# Fitting a nanobody to a YolD-like protein

An isoleucine on a strand of the YolD-like family protein from Paenibacillus offers a binder something greasy to hold. The starting nanobody meets it with all three binding loops, CDR1, CDR2 and CDR3, and surrounds it with polar contacts.

Target sequence: MRSKPYLDSQELAEISQVLAQSLEDCSLITITLFGEYEDRSIHGIIMRVDQHLRQIKFRYGEDWDWIKIEDIIGASS

Starting nanobody: QLQLVESGGGLVQAGGSMRLSCAASRNSEYDLVGWHRQAPGKQRELVAKILEEKIKYADSVKGRFTISRDNTKNTVYLQMNSLKVEDTAVYYCAAINTATREEYWGQGTQVTVSS

Computed backbone of the complex, before any changes:
């Protein structure tokens, strides 16, 4: 069983910029999600942000999911 | 294998209108579909793209061009109004599978805007 990694302020800012770009530009990105047993990377597009619940609606192929922002440990274009 | 067929291009006078169509060979509902254009001697540029309710336009076409999708026909449209000579280009339809990142491109259709 694994612990969530520490992300410094620069790493968090870089992730936030990639997420914001996908939301604004409808751009395809890759996100890496923390898992207790293994991390998971998925390609997709941020469709919406729920700021109250701090979740993103992420479309990846025919599937979508509400993903907690706190579980996102990496993001790239 | 997804195939894309563009239609609707041609010659139009400045200030005129034209509609391009991009017919997909299968359901493309969950693909990121867009129009790109390439003028002679220039790099290909995004014009507009659509995925479900999300739409993005290039700044140069905002207010003049409208992208839309008819999923019952697997077709994406680009309505071009108030056309300018600088809109002259080959327009390409492209689709990206968001899960696999695979890209599919049409053959392109020429749009020529005369003054």
């Amino acid at each position: 069983m694994r612990s969530k990694p520490y992300l410094d302020s620069q790493e968090l800012a870089e992730i936030s910029q990639v997420l914001a770009q996908s939301l604004e530009d409808c751009s395809l990105i890759t996100i890496t999600l923390f898992g207790e047993y293994e991390d998971r990377s998925i390609h997709g597009i941020i469709m919406r942000v729920d700021q109250h619940l701090r979740q993103i609606k992420f479309r990846y192929g025919e599937d979508w999911d509400w993903i907690k922002i706190e579980d996102i440990i990496g993001a790239s274009s | 294998q997804l195939q894309l067929v563009e239609s609707g291009g041609g010659l139009v006078q400045a200030g005129g209108s034209m509609r391009l169509s991009c017919a997909a060979s299968r359901n493309s509902e969950y693909d990121l579909v867009g129009w790109h254009r390439q003028a002679p001697g220039k790099q290909r540029e995004l014009v507009a793209k659509i995925l479900e309710e999300k739409i993005k336009y290039a700044d140069s076409v905002k207010g003049r061009f409208t992208i839309s999708r008819d999923n019952t026909k697997n077709t994406v449209y680009l309505q071009m109004n108030s056309l300018k000579v600088e809109d002259t280009a080959v327009y390409y339809c492209a689709a990206i599978n968001t899960a696999t990142r695979e890209e599919y491109w049409g053959q392109g259709t020429q749009v020529t805007v005369s003054s």

Every structure here is computed rather than measured, as is every verdict on whether a substitution helps, hurts or leaves binding alone. Numbering runs sequentially along each chain, not by an antibody scheme. Each variant is made from the working design, the best nanobody so far, and compared with it.

## The polar rim

Q: In CDR3, the nanobody's R101 lies against target L28 and H43 and hydrogen-bonds to T30. What does R101Y do?

A: It ranks far worse than the starting design. Tyrosine still meets L28 and H43, but the T30 bond is gone, as is the bond from nanobody K54 to the target's I46 backbone. A rigid ring probably cannot place its polar tip where flexible arginine can.

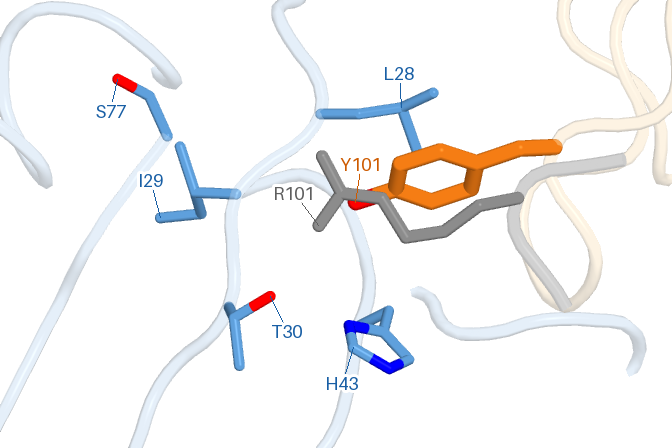
R101Y beside target L28, T30 and H43, with the old side chain gray, the new one orange and target residues blue. Only one of the repeated predictions is pictured each time, with dashes for its possible hydrogen bonds; the text follows the consensus of the predictions, so the two can differ.

Q: In CDR2, E52 touches target M47 and forms a salt bridge with R59, while nanobody K56 pairs with target D25. How do E52Y and K56R fare together?

A: The variant is inferior by the score. Arginine preserves the D25 bridge, but tyrosine merely rests against R59, and nanobody Y30 loses touch with that residue. The missing charge pair is a plausible cause, though neither substitution is tested alone.

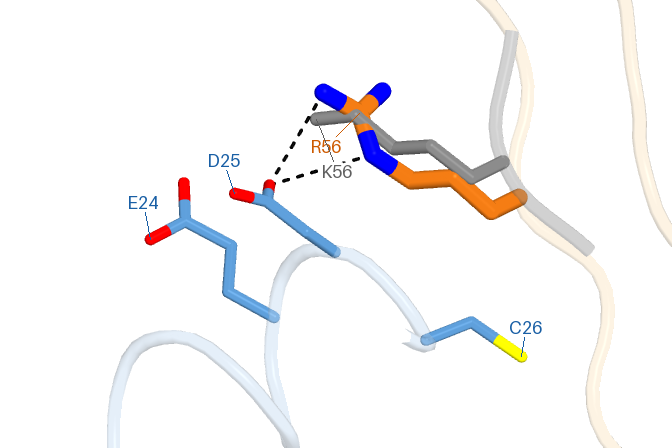
K56R near target E24, D25 and C26.

Q: Y30 in CDR1 leans on target R59 and E62. What happens when Y30E accompanies R101L, which replaces the partner of target T30?

A: The pair ranks far worse. Leucine keeps the L28 and H43 contacts without the hydrogen bond, while the new glutamate leaves R59 and sits near the negative E62. Charge repulsion and the lost bond may both contribute.

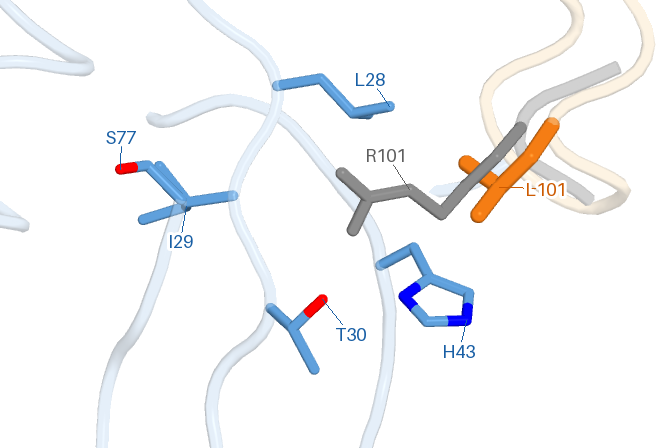
R101L among target L28, T30 and H43.

## CDR2 and the target's backbone

Q: Nanobody K54 hydrogen-bonds to the backbone of target L23 and I46 and lies along C26 and M47. How does K54I compare?

A: It ranks worse. Isoleucine retains the C26 and M47 contacts, but its side chain cannot donate hydrogen bonds, which likely matters here. Nanobody K56 also trades its salt bridge with target D25 for a bond to the E24 backbone.

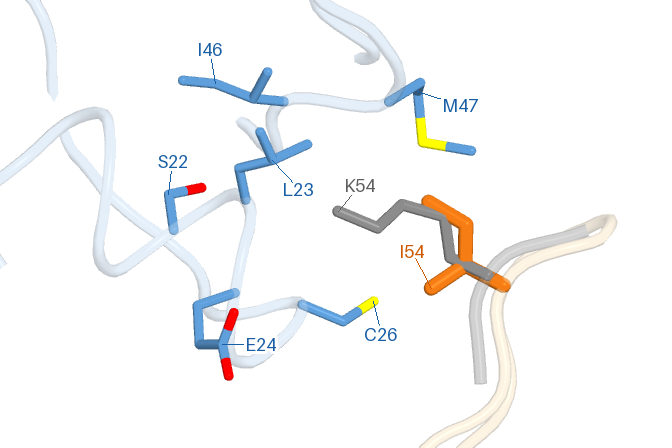
K54I with target L23, C26, I46 and M47.

Q: Nanobody K49 bonds to the backbone of target D25 and C26, where a helix ends, and nanobody K56 pairs with D25. What comes of K49N with K56N?

A: By the score, the result is far inferior. N49 bonds only to the D25 backbone, N56 forms no salt bridge, and nanobody Y30 and L32 lose their original contacts despite new ones forming in CDR1. An acidic helix end probably suits long, positive lysines better than short, neutral amides.

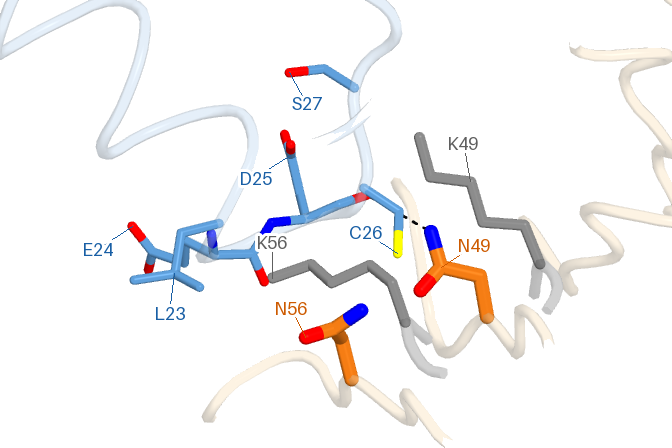
K49N and K56N around target E24, D25 and C26.

Q: S28 in CDR1 has no lasting contact with the target, and E53 in CDR2 only grazes target M47 and R48. Where do S28T and E53D leave the design?

A: This variant ranks better and becomes the working design, carrying both substitutions forward. D53 forms a salt bridge with target R48, while T28 still has no regular partner. The shorter acid may hold its charge in a more useful place, although the effects of the two changes cannot be separated.

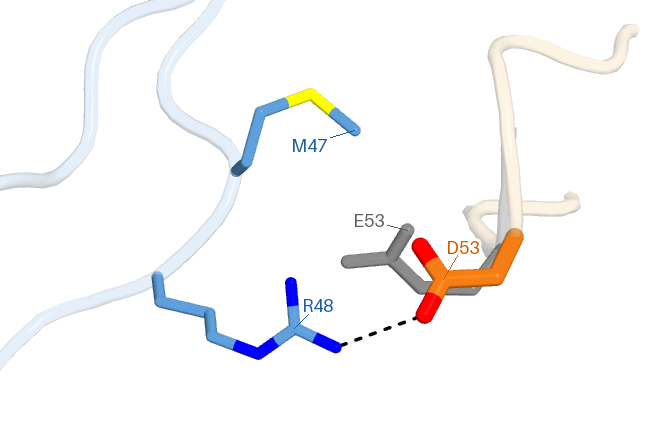
E53D beside target M47 and R48.

## The loops flanking the target's strands

Q: In CDR3, A99 brushes target H43, Y60 and G61, and nanobody R101 bonds to target T30. What about A99Q with R101M?

A: It is inferior to the new working design by the score. Glutamine remains as peripheral as alanine, and methionine covers L28 and H43 without bonding to T30. That missing bond is again a reasonable suspect.

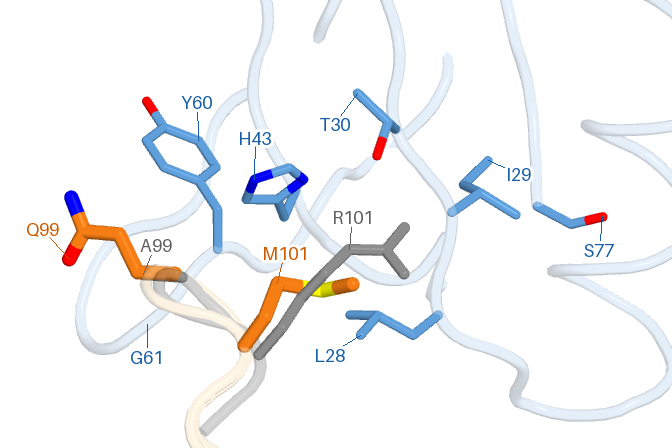
A99Q and R101M near target T30, H43, Y60 and G61.

Q: In CDR1, Y30 meets target R59 and E62, and its neighbor L32 touches the target's central isoleucine, I45. How do Y30F and L32I perform?

A: Together they rank far worse. Both new residues keep the old partners, yet nanobody T98 loses target I45 and G61, and nanobody K54 loses its bond to target I46. Removing a hydroxyl and moving a branch may be enough to shift how the other loops sit.

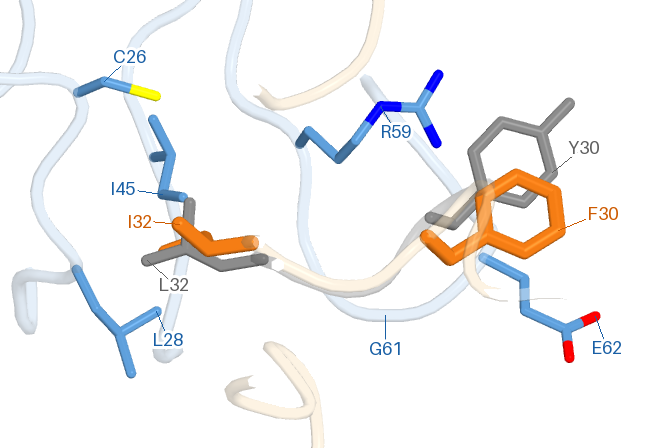
Y30F and L32I with target I45, R59 and E62.

Q: What does K49N do alone, replacing the lysine that bonds to the backbone of target D25 and C26?

A: The design ranks worse. Asparagine now bonds only to C26, and nanobody K54 loses its bond to target I46. As in the earlier pairing, asparagine seems unable to span the stretch of backbone that lysine serves.

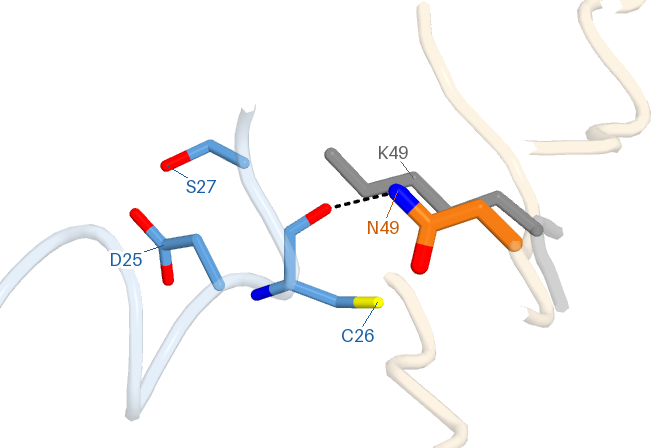
K49N beside target D25, C26 and S27.

Q: Nanobody A99 makes only glancing contact with target H43, Y60 and G61. What follows from A99I?

A: The variant is far inferior by the score. Isoleucine settles against G61, but nanobody T98 loses target I45 and nanobody K54 loses its I46 bond. Branched bulk at the edge may buy a contact at the expense of the central fit.

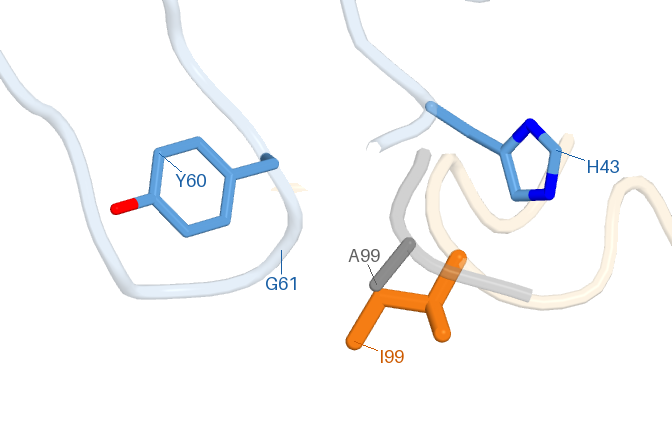
A99I near target H43, Y60 and G61.

Q: Nanobody E52 pairs with target R59, and nanobody K54 reaches the backbone of target L23 and I46. How does E52D with K54Y turn out?

A: It ranks far worse. The modelled complex is too uncertain to read contacts from. A shorter acid or a ring in place of lysine could disturb those polar links, but that is conjecture.

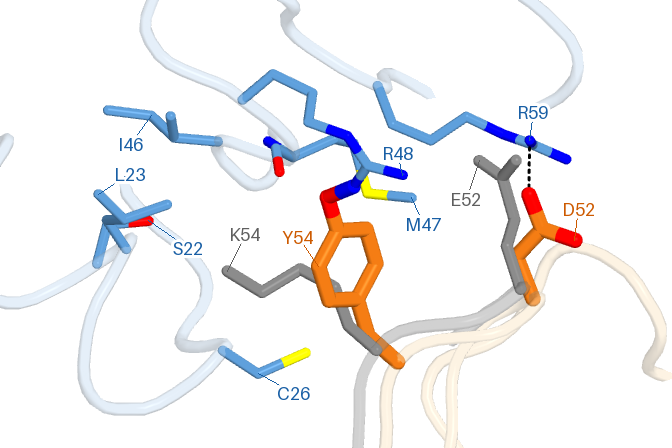
E52D and K54Y with target L23, I46, M47 and R59.

## The hydrophobic patch and its borders

Q: In CDR3, I96 skims target L28, while nanobody T98 nestles against target L28 and I45 and bonds to the G61 backbone. What is the effect of I96F with T98S?

A: This combination is far inferior by the score. Phenylalanine engages L28, and serine keeps the G61 bond but gives up L28 and I45. Threonine's methyl group may be an important filler, though the larger ring could also be responsible.

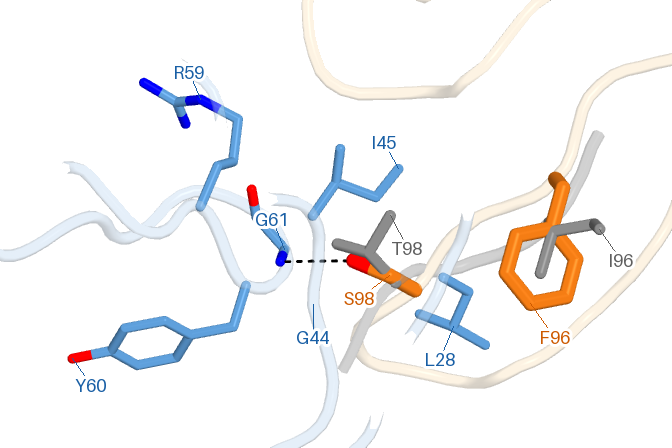
I96F and T98S around target L28, I45 and G61.

Q: And T98R, at that same junction of target L28, I45 and G61?

A: It ranks far worse, with no reliable placement of the nanobody to explain why. A long, charged side chain is presumably hard to fit into a small, partly hydrophobic space.

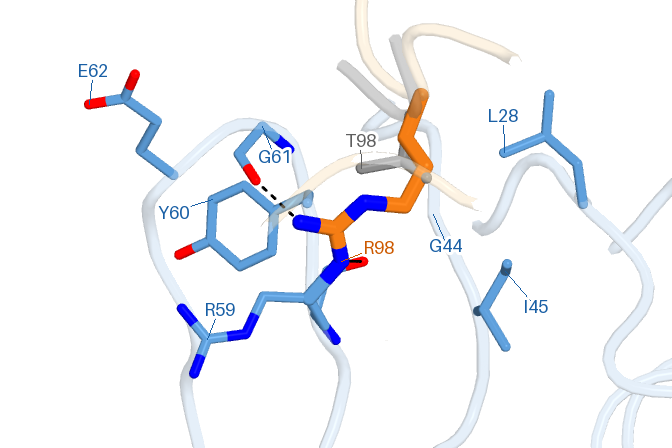
T98R among target L28, I45 and G61.

Q: Nanobody K49 and K54 bond to the target's backbone, the former at D25 and C26, the latter at L23 and I46. What do K49Y and K54Y bring?

A: The variant is far inferior by the score, and its position on the target is uncertain. Tyrosine can donate a hydrogen bond, but probably cannot mimic a flexible, charged lysine approaching backbone carbonyls.

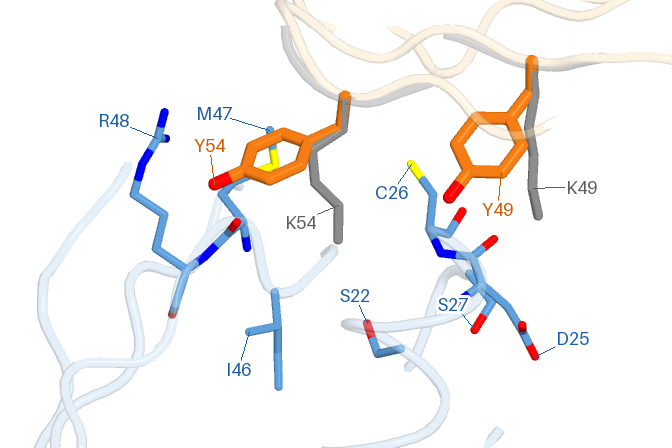
K49Y and K54Y laid onto the earlier design's pose, near target D25, C26 and I46.

Q: R101E reverses the charge of the nanobody residue that touches target L28 and H43 and bonds to T30. How does it rank?

A: It ranks worse. Glutamate stays against L28 and H43 and bonds to H43 instead of T30, while nanobody D53 loses its bridge to target R48. Every replacement tried at 101 drops the T30 bond, which suggests that arginine's reach and donor groups matter.

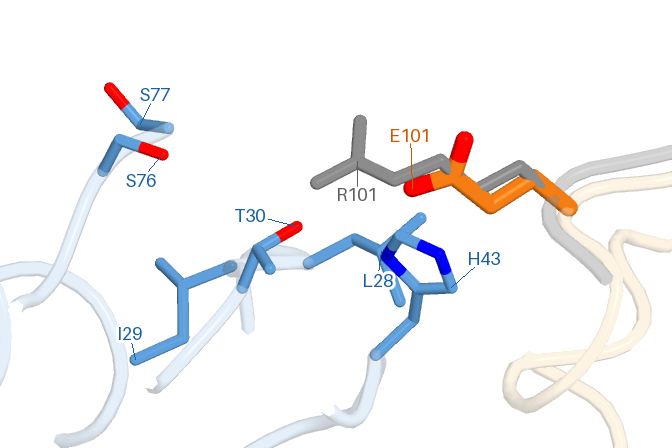
R101E beside target L28, T30 and H43.

Q: Nanobody L32 rests on target I45. What happens with L32Y?

A: The substitution leaves the design far inferior by the score. No dependable arrangement of the complex emerges, so contacts offer no explanation. The larger, polar-tipped ring may crowd the center.

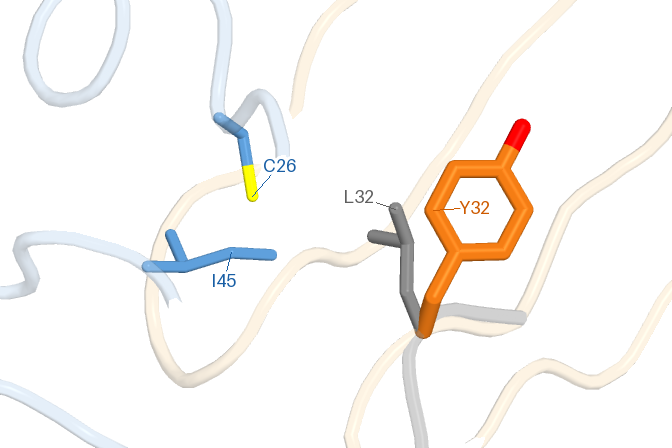
L32Y laid onto the earlier design's pose, beside target C26 and I45.

Q: Nanobody Y30 touches the target's oppositely charged R59 and E62. How does Y30D fare?

A: It ranks far worse. Aspartate gains a salt bridge to R59 and a contact with G61, but sits close to E62, and nanobody D53 loses its bridge to target R48. As with glutamate here, repulsion from E62 and loss of the ring are likely costs.

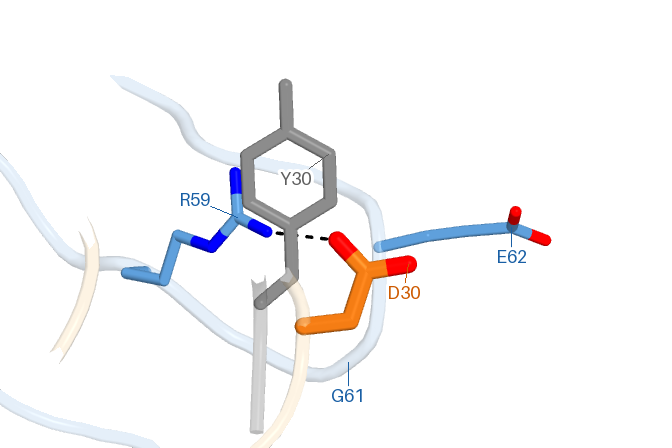
Y30D with target R59, G61 and E62.

Q: L51 in CDR2 contacts target I45, M47 and R59. What does L51V do?

A: It is superior by the score and becomes the working design. Valine keeps only the I45 contact, so the contacts do not explain the gain. Its compact, branched shape might suit the loop's conformation.

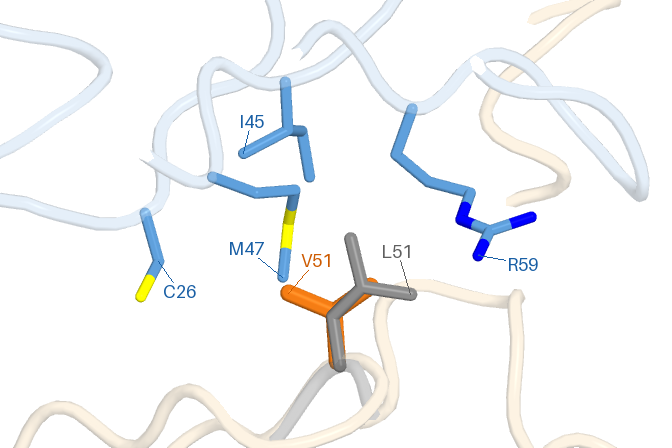
L51V near target I45, M47 and R59.

## The whole interface

The best design overall carries S28T, L51V and E53D. It ranks better than the start, and its interface is predicted with confidence.

Final nanobody: QLQLVESGGGLVQAGGSMRLSCAASRNTEYDLVGWHRQAPGKQRELVAKIVEDKIKYADSVKGRFTISRDNTKNTVYLQMNSLKVEDTAVYYCAAINTATREEYWGQGTQVTVSS

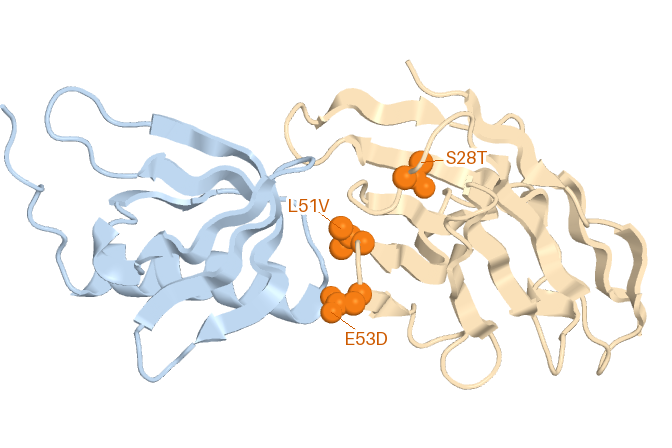
The final complex, with the target pale blue, the nanobody pale orange and side chains that differ from the start as orange spheres.

The predictions favor modestly sized side chains around target I45: the nanobody's L32, V51 and T98, the last also touching target L28 and bonding to the G61 backbone. Around that center, they favor long, positive hydrogen-bond donors, with nanobody K49 and K54 reaching the target's backbone and R101 reaching target T30 and H43.

Charge pairs complete the modelled rim, with nanobody E52 opposite target R59 and nanobody K56 opposite target D25. Aspartate at nanobody position 53 is favored together with T28, although its bridge to target R48 comes and goes and is not among the final contacts. Nanobody position 30 does best as tyrosine among the residues tried.

For predicted binding, the things to avoid are acids beside target E62, large side chains at nanobody positions 32 and 98, branched bulk at 99, and replacements that give up the hydrogen bonds made by K49, K54 or R101.